# Fitting a minibinder to a bacterial cupin domain

The surface covered here belongs to a bacterial cupin domain-containing protein. It consists of a long loop, carrying proline, aromatic and polar residues, and the β-strands beside it. An 89-residue helical minibinder meets this surface with its first helix, its fifth helix and a short C-terminal tail.

Target sequence: MRNESCTFKSLDLNADRTELHDLLKLTGCEVSINNMAPNTQVPFFHYHKENEEVYIVLEGSGFVYADGETIKVEKGSVFRMSPSAKRCIKANENGIRFLCIQCKENSLTQFTYGDGAIDKTIEWKI

Starting binder: GLSEEDREILRNIAEDLRVRFKRKGGDEAAQRAYFRAFADELGLDGLDHERLFELLMSGDEDGVVELFDRHREAFKKLAKYFIDRYLNI

All structures and outcomes described here are model predictions, not experimental results. Each trial mutates the baseline, meaning the best design so far, and is compared with it.

## The helices and the edge of the loop

Trial 1 puts asparagine in place of Asp16, tyrosine in place of Arg23 and glutamine in place of Arg85. The binder's Asp16 rests on target Thr40 and its Arg23 on target Pro38, while Arg85 forms a salt bridge with target Asp16 and a hydrogen bond to the backbone of target Asn35.

Predicted binding is improved, and all three mutations enter the baseline. Asn16 adds a hydrogen bond to the backbone of target Gln41, Tyr23 lies against target Asn39, and Gln85 makes little contact. An amide can donate to a backbone carbonyl where a carboxylate cannot, which may contribute.

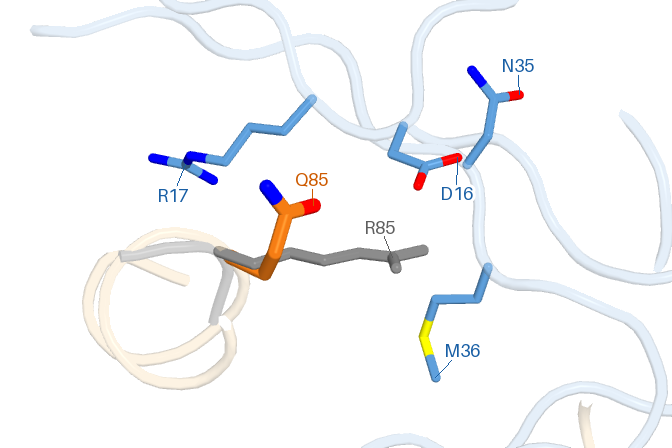
Glutamine in place of Arg85 near target Asp16, Arg17 and Asn35, with the old side chain gray, the new one orange and target residues blue. These views use one predicted model apiece and draw its polar contacts as dashes; the description keeps to bonds found in a majority of the models.

## The tail and its supporting helices

Trial 2 introduces arginine in place of Asn12, phenylalanine in place of Leu87 and methionine in place of Ile89. Asn12 hydrogen-bonds to the backbone of target Pro43, Leu87 packs against target Phe44 and His46, and Ile89 against target Phe98.

Predicted binding is greatly reduced. No reliable placement of the binder emerges, so contacts cannot identify the cause.

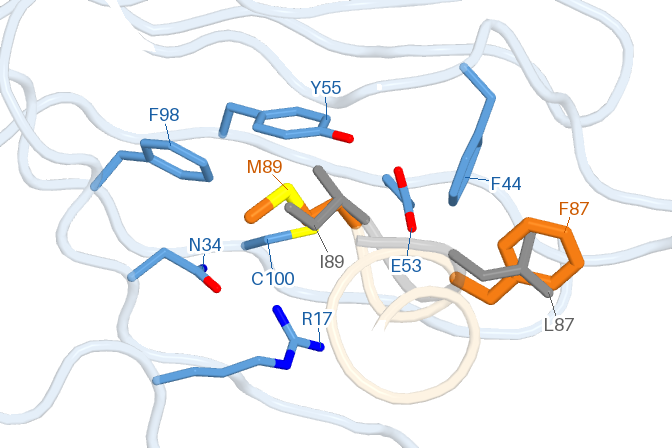
Methionine in place of Ile89 and phenylalanine in place of Leu87, with target Phe44, Tyr55 and Phe98.

Trial 3 uses leucine in place of Val19, threonine in place of Arg20, leucine in place of Tyr86 and histidine in place of Asn88. Val19 touches target Asn39 and Thr40, Arg20 only grazes the loop, Tyr86 covers target Val42, Pro43 and Phe44, and the backbone of Asn88 bonds to target Gln102.

The result is sharply reduced predicted binding, with no dependable model of the complex. Losing the broad tyrosine ring is one possible cause.

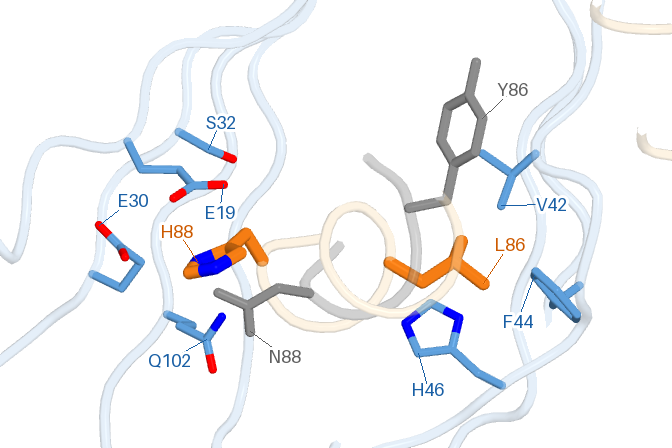
Histidine in place of Asn88 and leucine in place of Tyr86, with target Val42, Phe44 and Gln102.

Trial 4 combines leucine in place of Ile13, phenylalanine in place of Leu87, histidine in place of Asn88 and threonine in place of Ile89. Ile13 sits on target Pro43, and the three tail residues hydrogen-bond through their backbone to target His46, His48 and Gln102.

Predicted binding is much reduced, and the binder's position is uncertain. Two added rings may crowd the tail.

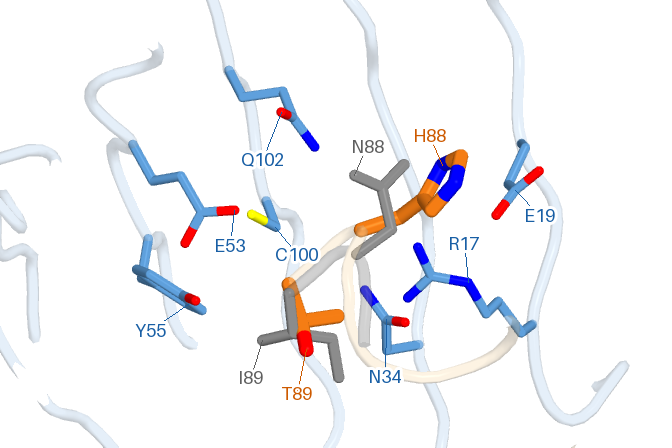
Threonine in place of Ile89 and histidine in place of Asn88, with target Arg17, Tyr55 and Gln102.

Trial 5 has glycine in place of Asn88 and leucine in place of Ile89. Asn88 reaches target Gln102 through its backbone alone, while Ile89 bonds to target His46 and His48 and packs against target Phe98.

This pair improves predicted binding and is carried forward. Those contacts survive, and Leu89 adds packing on target Tyr55 and a backbone hydrogen bond to target Arg87. Glycine's flexibility and leucine's different branching may let the tail settle more closely.

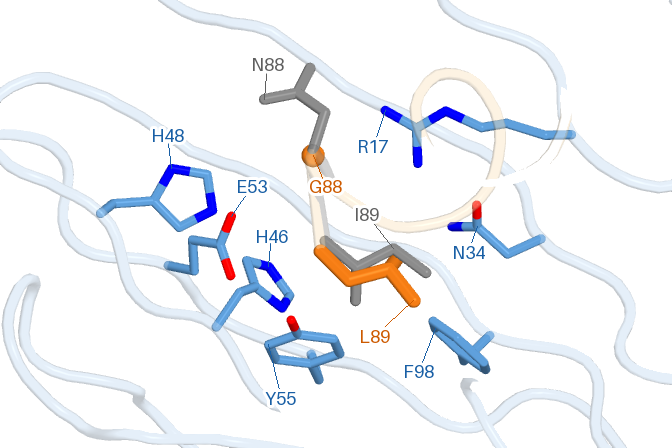
Leucine in place of Ile89 and glycine in place of Asn88, with target His46, His48, Tyr55 and Phe98.

Trial 6 tests methionine in place of Tyr86 and methionine in place of Leu87. Tyr86 spans target Met36, Val42, Pro43 and Phe44, while Leu87 lies on target Phe44 and His46.

Predicted binding is strongly reduced. Met86 no longer covers target Met36 or Pro43, Met87 retains only packing on His46, and the first helix loses contacts with target Thr40 and Pro43. Flexible chains seem unable to hold the arrangement that the ring and branched leucine support.

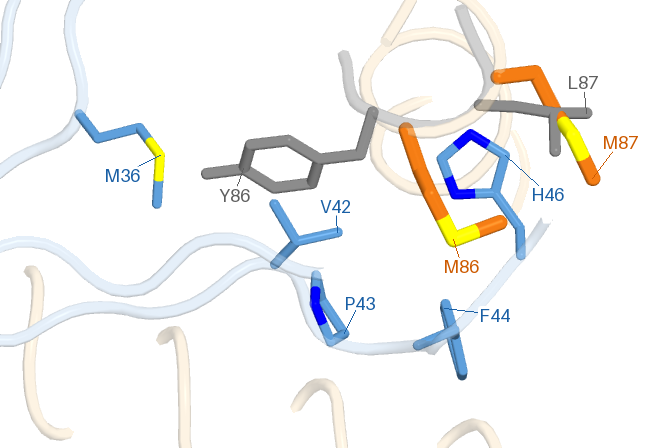
Methionine in place of both Tyr86 and Leu87, with target Val42, Pro43, Phe44 and His46.

Trial 7 brings methionine in place of Tyr23, lysine in place of Leu87 and lysine in place of Leu89. Tyr23 contacts target Pro38 and Asn39, and the leucines meet target Phe44, His46, Tyr55 and Phe98.

Here predicted binding is heavily reduced, with no trustworthy docking. Burying two charges against these rings would probably be costly.

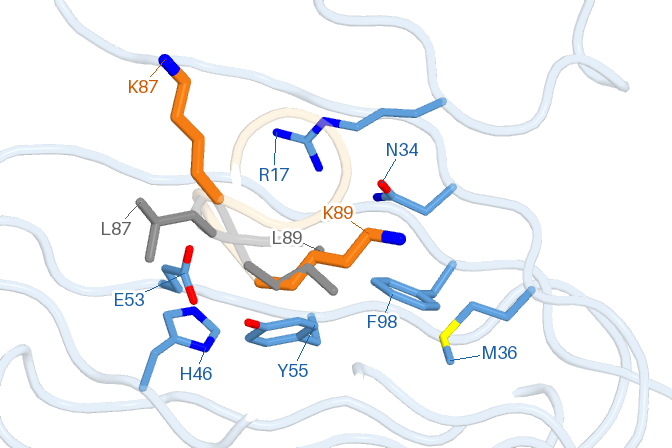
Lysine in place of both Leu89 and Leu87, with target His46, Tyr55 and Phe98.

## Around the target's Asp16 and Arg17

Trial 8 sets leucine in place of Tyr23, lysine in place of Gln85 and methionine in place of Leu89. Tyr23 lies on target Pro38 and Asn39, Gln85 brushes target Asp16 and Arg17, and Leu89 packs on target Tyr55 and Phe98.

A large reduction in predicted binding follows. Leu23 keeps only the Pro38 contact, yet Lys85 gains a salt bridge to target Asp16 and Met89 remains well connected. The contacts offer no clear explanation.

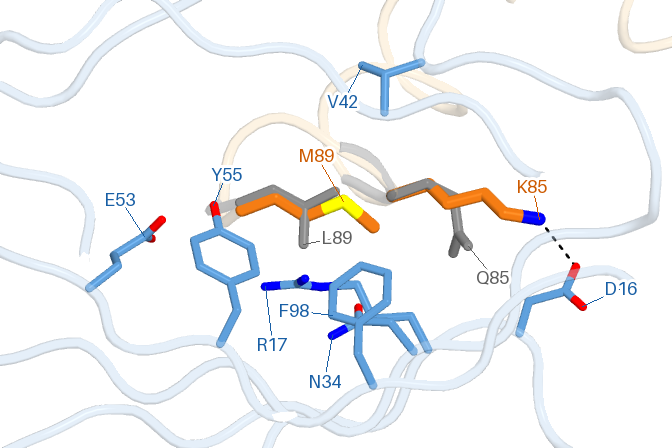
Methionine in place of Leu89 and lysine in place of Gln85, with target Asp16, Tyr55 and Phe98.

Trial 9 pairs leucine in place of Asn16 with arginine in place of Gln85. The binder's Asn16 touches target Thr40 and bonds to the backbone of target Gln41, whereas Gln85 is barely engaged.

Predicted binding is markedly reduced. Leu16 keeps the packing but cannot make the hydrogen bond, and Arg85 contacts target Asp16 and Arg17. Both positions plausibly prefer a neutral amide, though their effects are not separated.

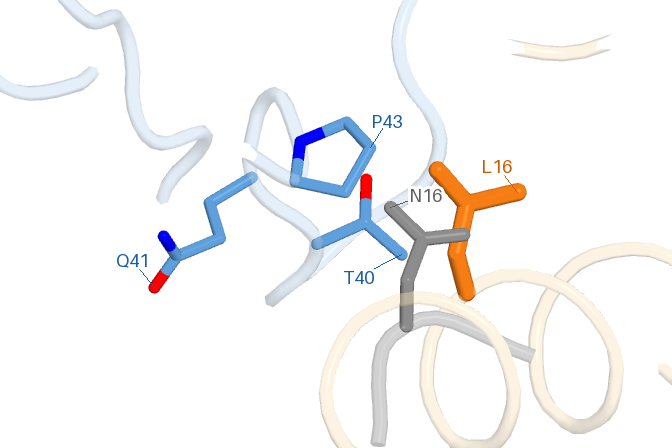
Leucine in place of Asn16, with target Thr40, Gln41 and Pro43.

Trial 10 takes glutamate in place of Asp84, aspartate in place of Gln85 and leucine in place of Tyr86. The backbone of Asp84 bonds to target Arg17, Gln85 skims target Asp16 and Arg17, and Tyr86 lies across the target loop.

Together they greatly reduce predicted binding and leave the complex poorly defined. Repulsion from target Asp16, loss of the ring, or both could be responsible.

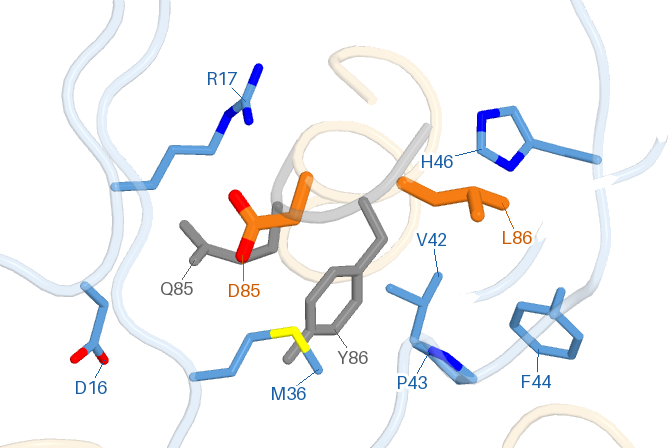
Leucine in place of Tyr86 and aspartate in place of Gln85, with target Asp16, Arg17 and Phe44.

## The loop rim and the strands

Trial 11 installs asparagine in place of Val19, leucine in place of Tyr34, isoleucine in place of Leu67 and glutamine in place of Phe82. Val19 packs on target Asn39 and Thr40, and Phe82 on target Pro43. The other two have no lasting target contact.

Predicted binding is improved, so all four join the baseline. Asn19 hydrogen-bonds to the backbone of target Asn39, while Gln82 only brushes the loop. Matching an amide to the loop's backbone may help, but no mutation is tested alone.

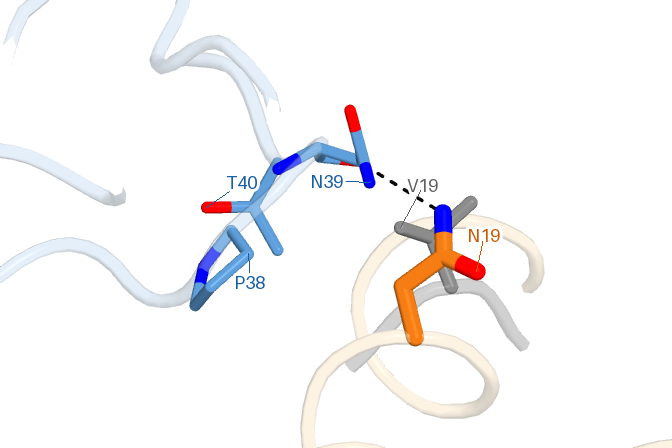
Asparagine in place of Val19, with target Pro38, Asn39 and Thr40.

Trial 12 rebuilds the tail with phenylalanine in place of Leu87, phenylalanine in place of Gly88 and arginine in place of Leu89. The existing tail packs on target Phe44, His46 and Phe98, and its backbone bonds to target His46, His48, Arg87 and Gln102.

Predicted binding is severely reduced. Phe87 still packs, but the other two residues hardly touch the target, and the tail's backbone hydrogen bonds vanish. The larger side chains probably keep it from seating.

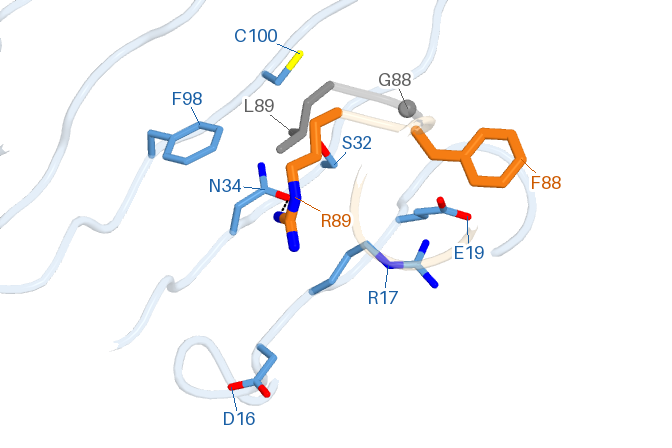
Arginine in place of Leu89 and phenylalanine in place of Gly88, with target Arg17, Ser32 and Phe98.

Trial 13 makes three mutations: valine in place of Ile13, threonine in place of Arg20 and lysine in place of Arg32. Ile13 touches target Pro43, Arg20 forms a salt bridge with target Asp16 and packs on target Ala37, and Arg32 has no steady contact.

With these, predicted binding is improved, and the design becomes the baseline. Val13 keeps the proline contact, Thr20 gives up the salt bridge, and Leu89 now reaches target Cys100. The reason is unclear, but that salt bridge appears dispensable.

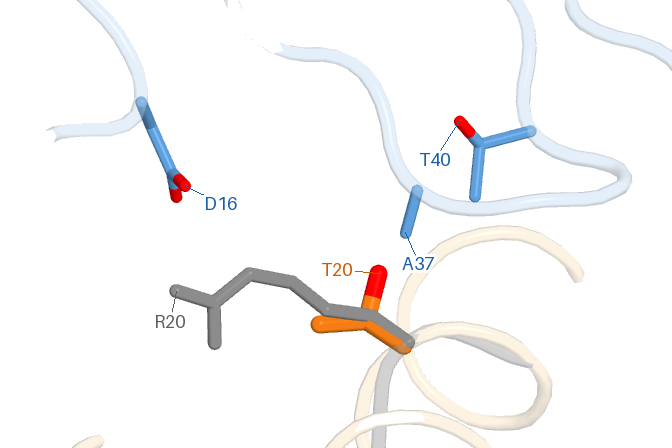
Threonine in place of Arg20, with target Asp16, Ala37 and Thr40.

## The interface margins and the helical bundle

Trial 14 tries aspartate in place of Lys76 and glycine in place of Tyr81, both in the fifth helix. Lys76 makes no persistent target contact, and Tyr81 only grazes target Asp16.

Predicted binding is reduced. Neither new residue engages the target, and the tail loses backbone bonds to target His46 and Arg87. Glycine may loosen the helix that positions the tail.

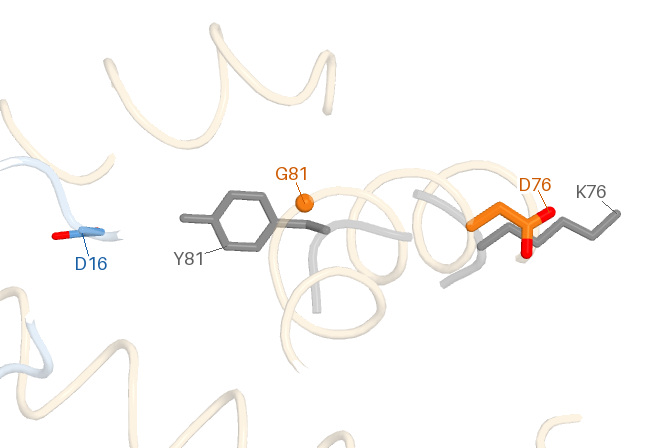
Glycine in place of Tyr81 and aspartate in place of Lys76, with target Asp16.

Trial 15 puts glutamine in place of Ile9, glutamine in place of Asn19, methionine in place of Tyr81 and phenylalanine in place of Gln82. Ile9 packs on target Pro43 and Phe44, Asn19 bonds to the backbone of target Asn39, and the other two make glancing contacts.

The set reduces predicted binding substantially. Phe82 packs on Pro43, but Gln9 hardly touches the loop, Met81 has no steady contact and Gln19 lacks the hydrogen bond. Position 9 may need a nonpolar group, and position 19 the shorter amide.

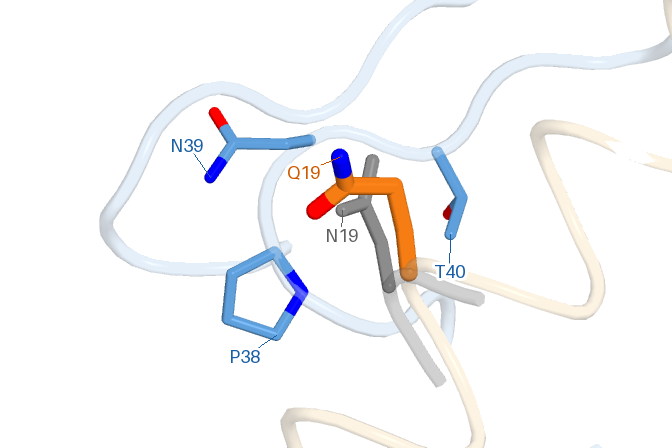
Glutamine in place of Asn19, with target Pro38, Asn39 and Thr40.

Trial 16 uses aspartate in place of Glu50, alanine in place of Val65 and glutamate in place of Ile83. None of these binder residues touches the target steadily.

Predicted binding is greatly reduced. The replacements also lack steady contacts, so the cause is probably indirect. Shrinking one hydrophobic residue and charging another could disturb the binder's own packing.

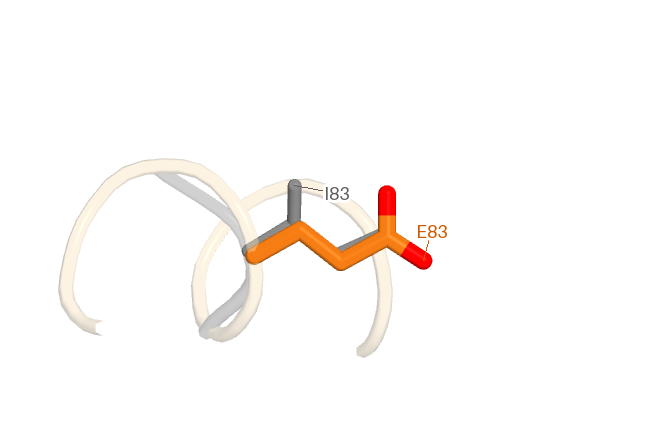
Glutamate in place of Ile83, with no target residue close enough to be drawn.

## What the target asks of a binder

The best design comes from trial 13 and retains the mutations of trials 1, 5 and 11. Its predicted binding is much improved over the start, and its interface is modelled with confidence.

Final binder: GLSEEDREILRNVAENLRNTFKYKGGDEAAQKALFRAFADELGLDGLDHERLFELLMSGDEDGVVEIFDRHREAFKKLAKYQIDQYLGL

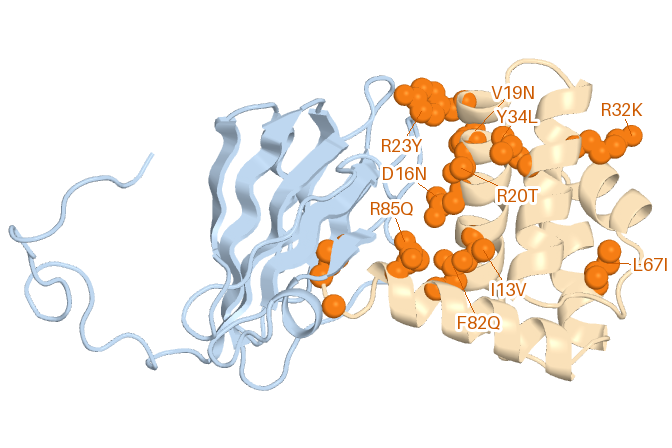
The final complex, with the target pale blue, the binder pale orange and side chains that differ from the start as orange spheres.

The predictions favor nonpolar cover for the target's Val42, Pro43 and Phe44, supplied by the binder's Ile9, Val13 and aromatic Tyr86. They favor short amides along the first helix, where Asn12, Asn16 and Asn19 bond to the backbone of target Pro43, Gln41 and Asn39. Beyond these, the binder's Tyr23 lies on target Ala37 and Pro38, and its Lys24 pairs with target Asp16.

In the tail, the favored pattern is Leu87, Gly88 and Leu89. The leucines pack on target Phe44, His46, Phe98 and Cys100, while the backbone bonds to target His46, His48, Arg87 and Gln102.

Because the mutations come in groups, the cautions are inferences. The predictions argue against rings or charges in the tail, losing the aromatic ring at 86, a charge at 85, and glycine at 81 or a charge at 83 in the helix that presents the tail.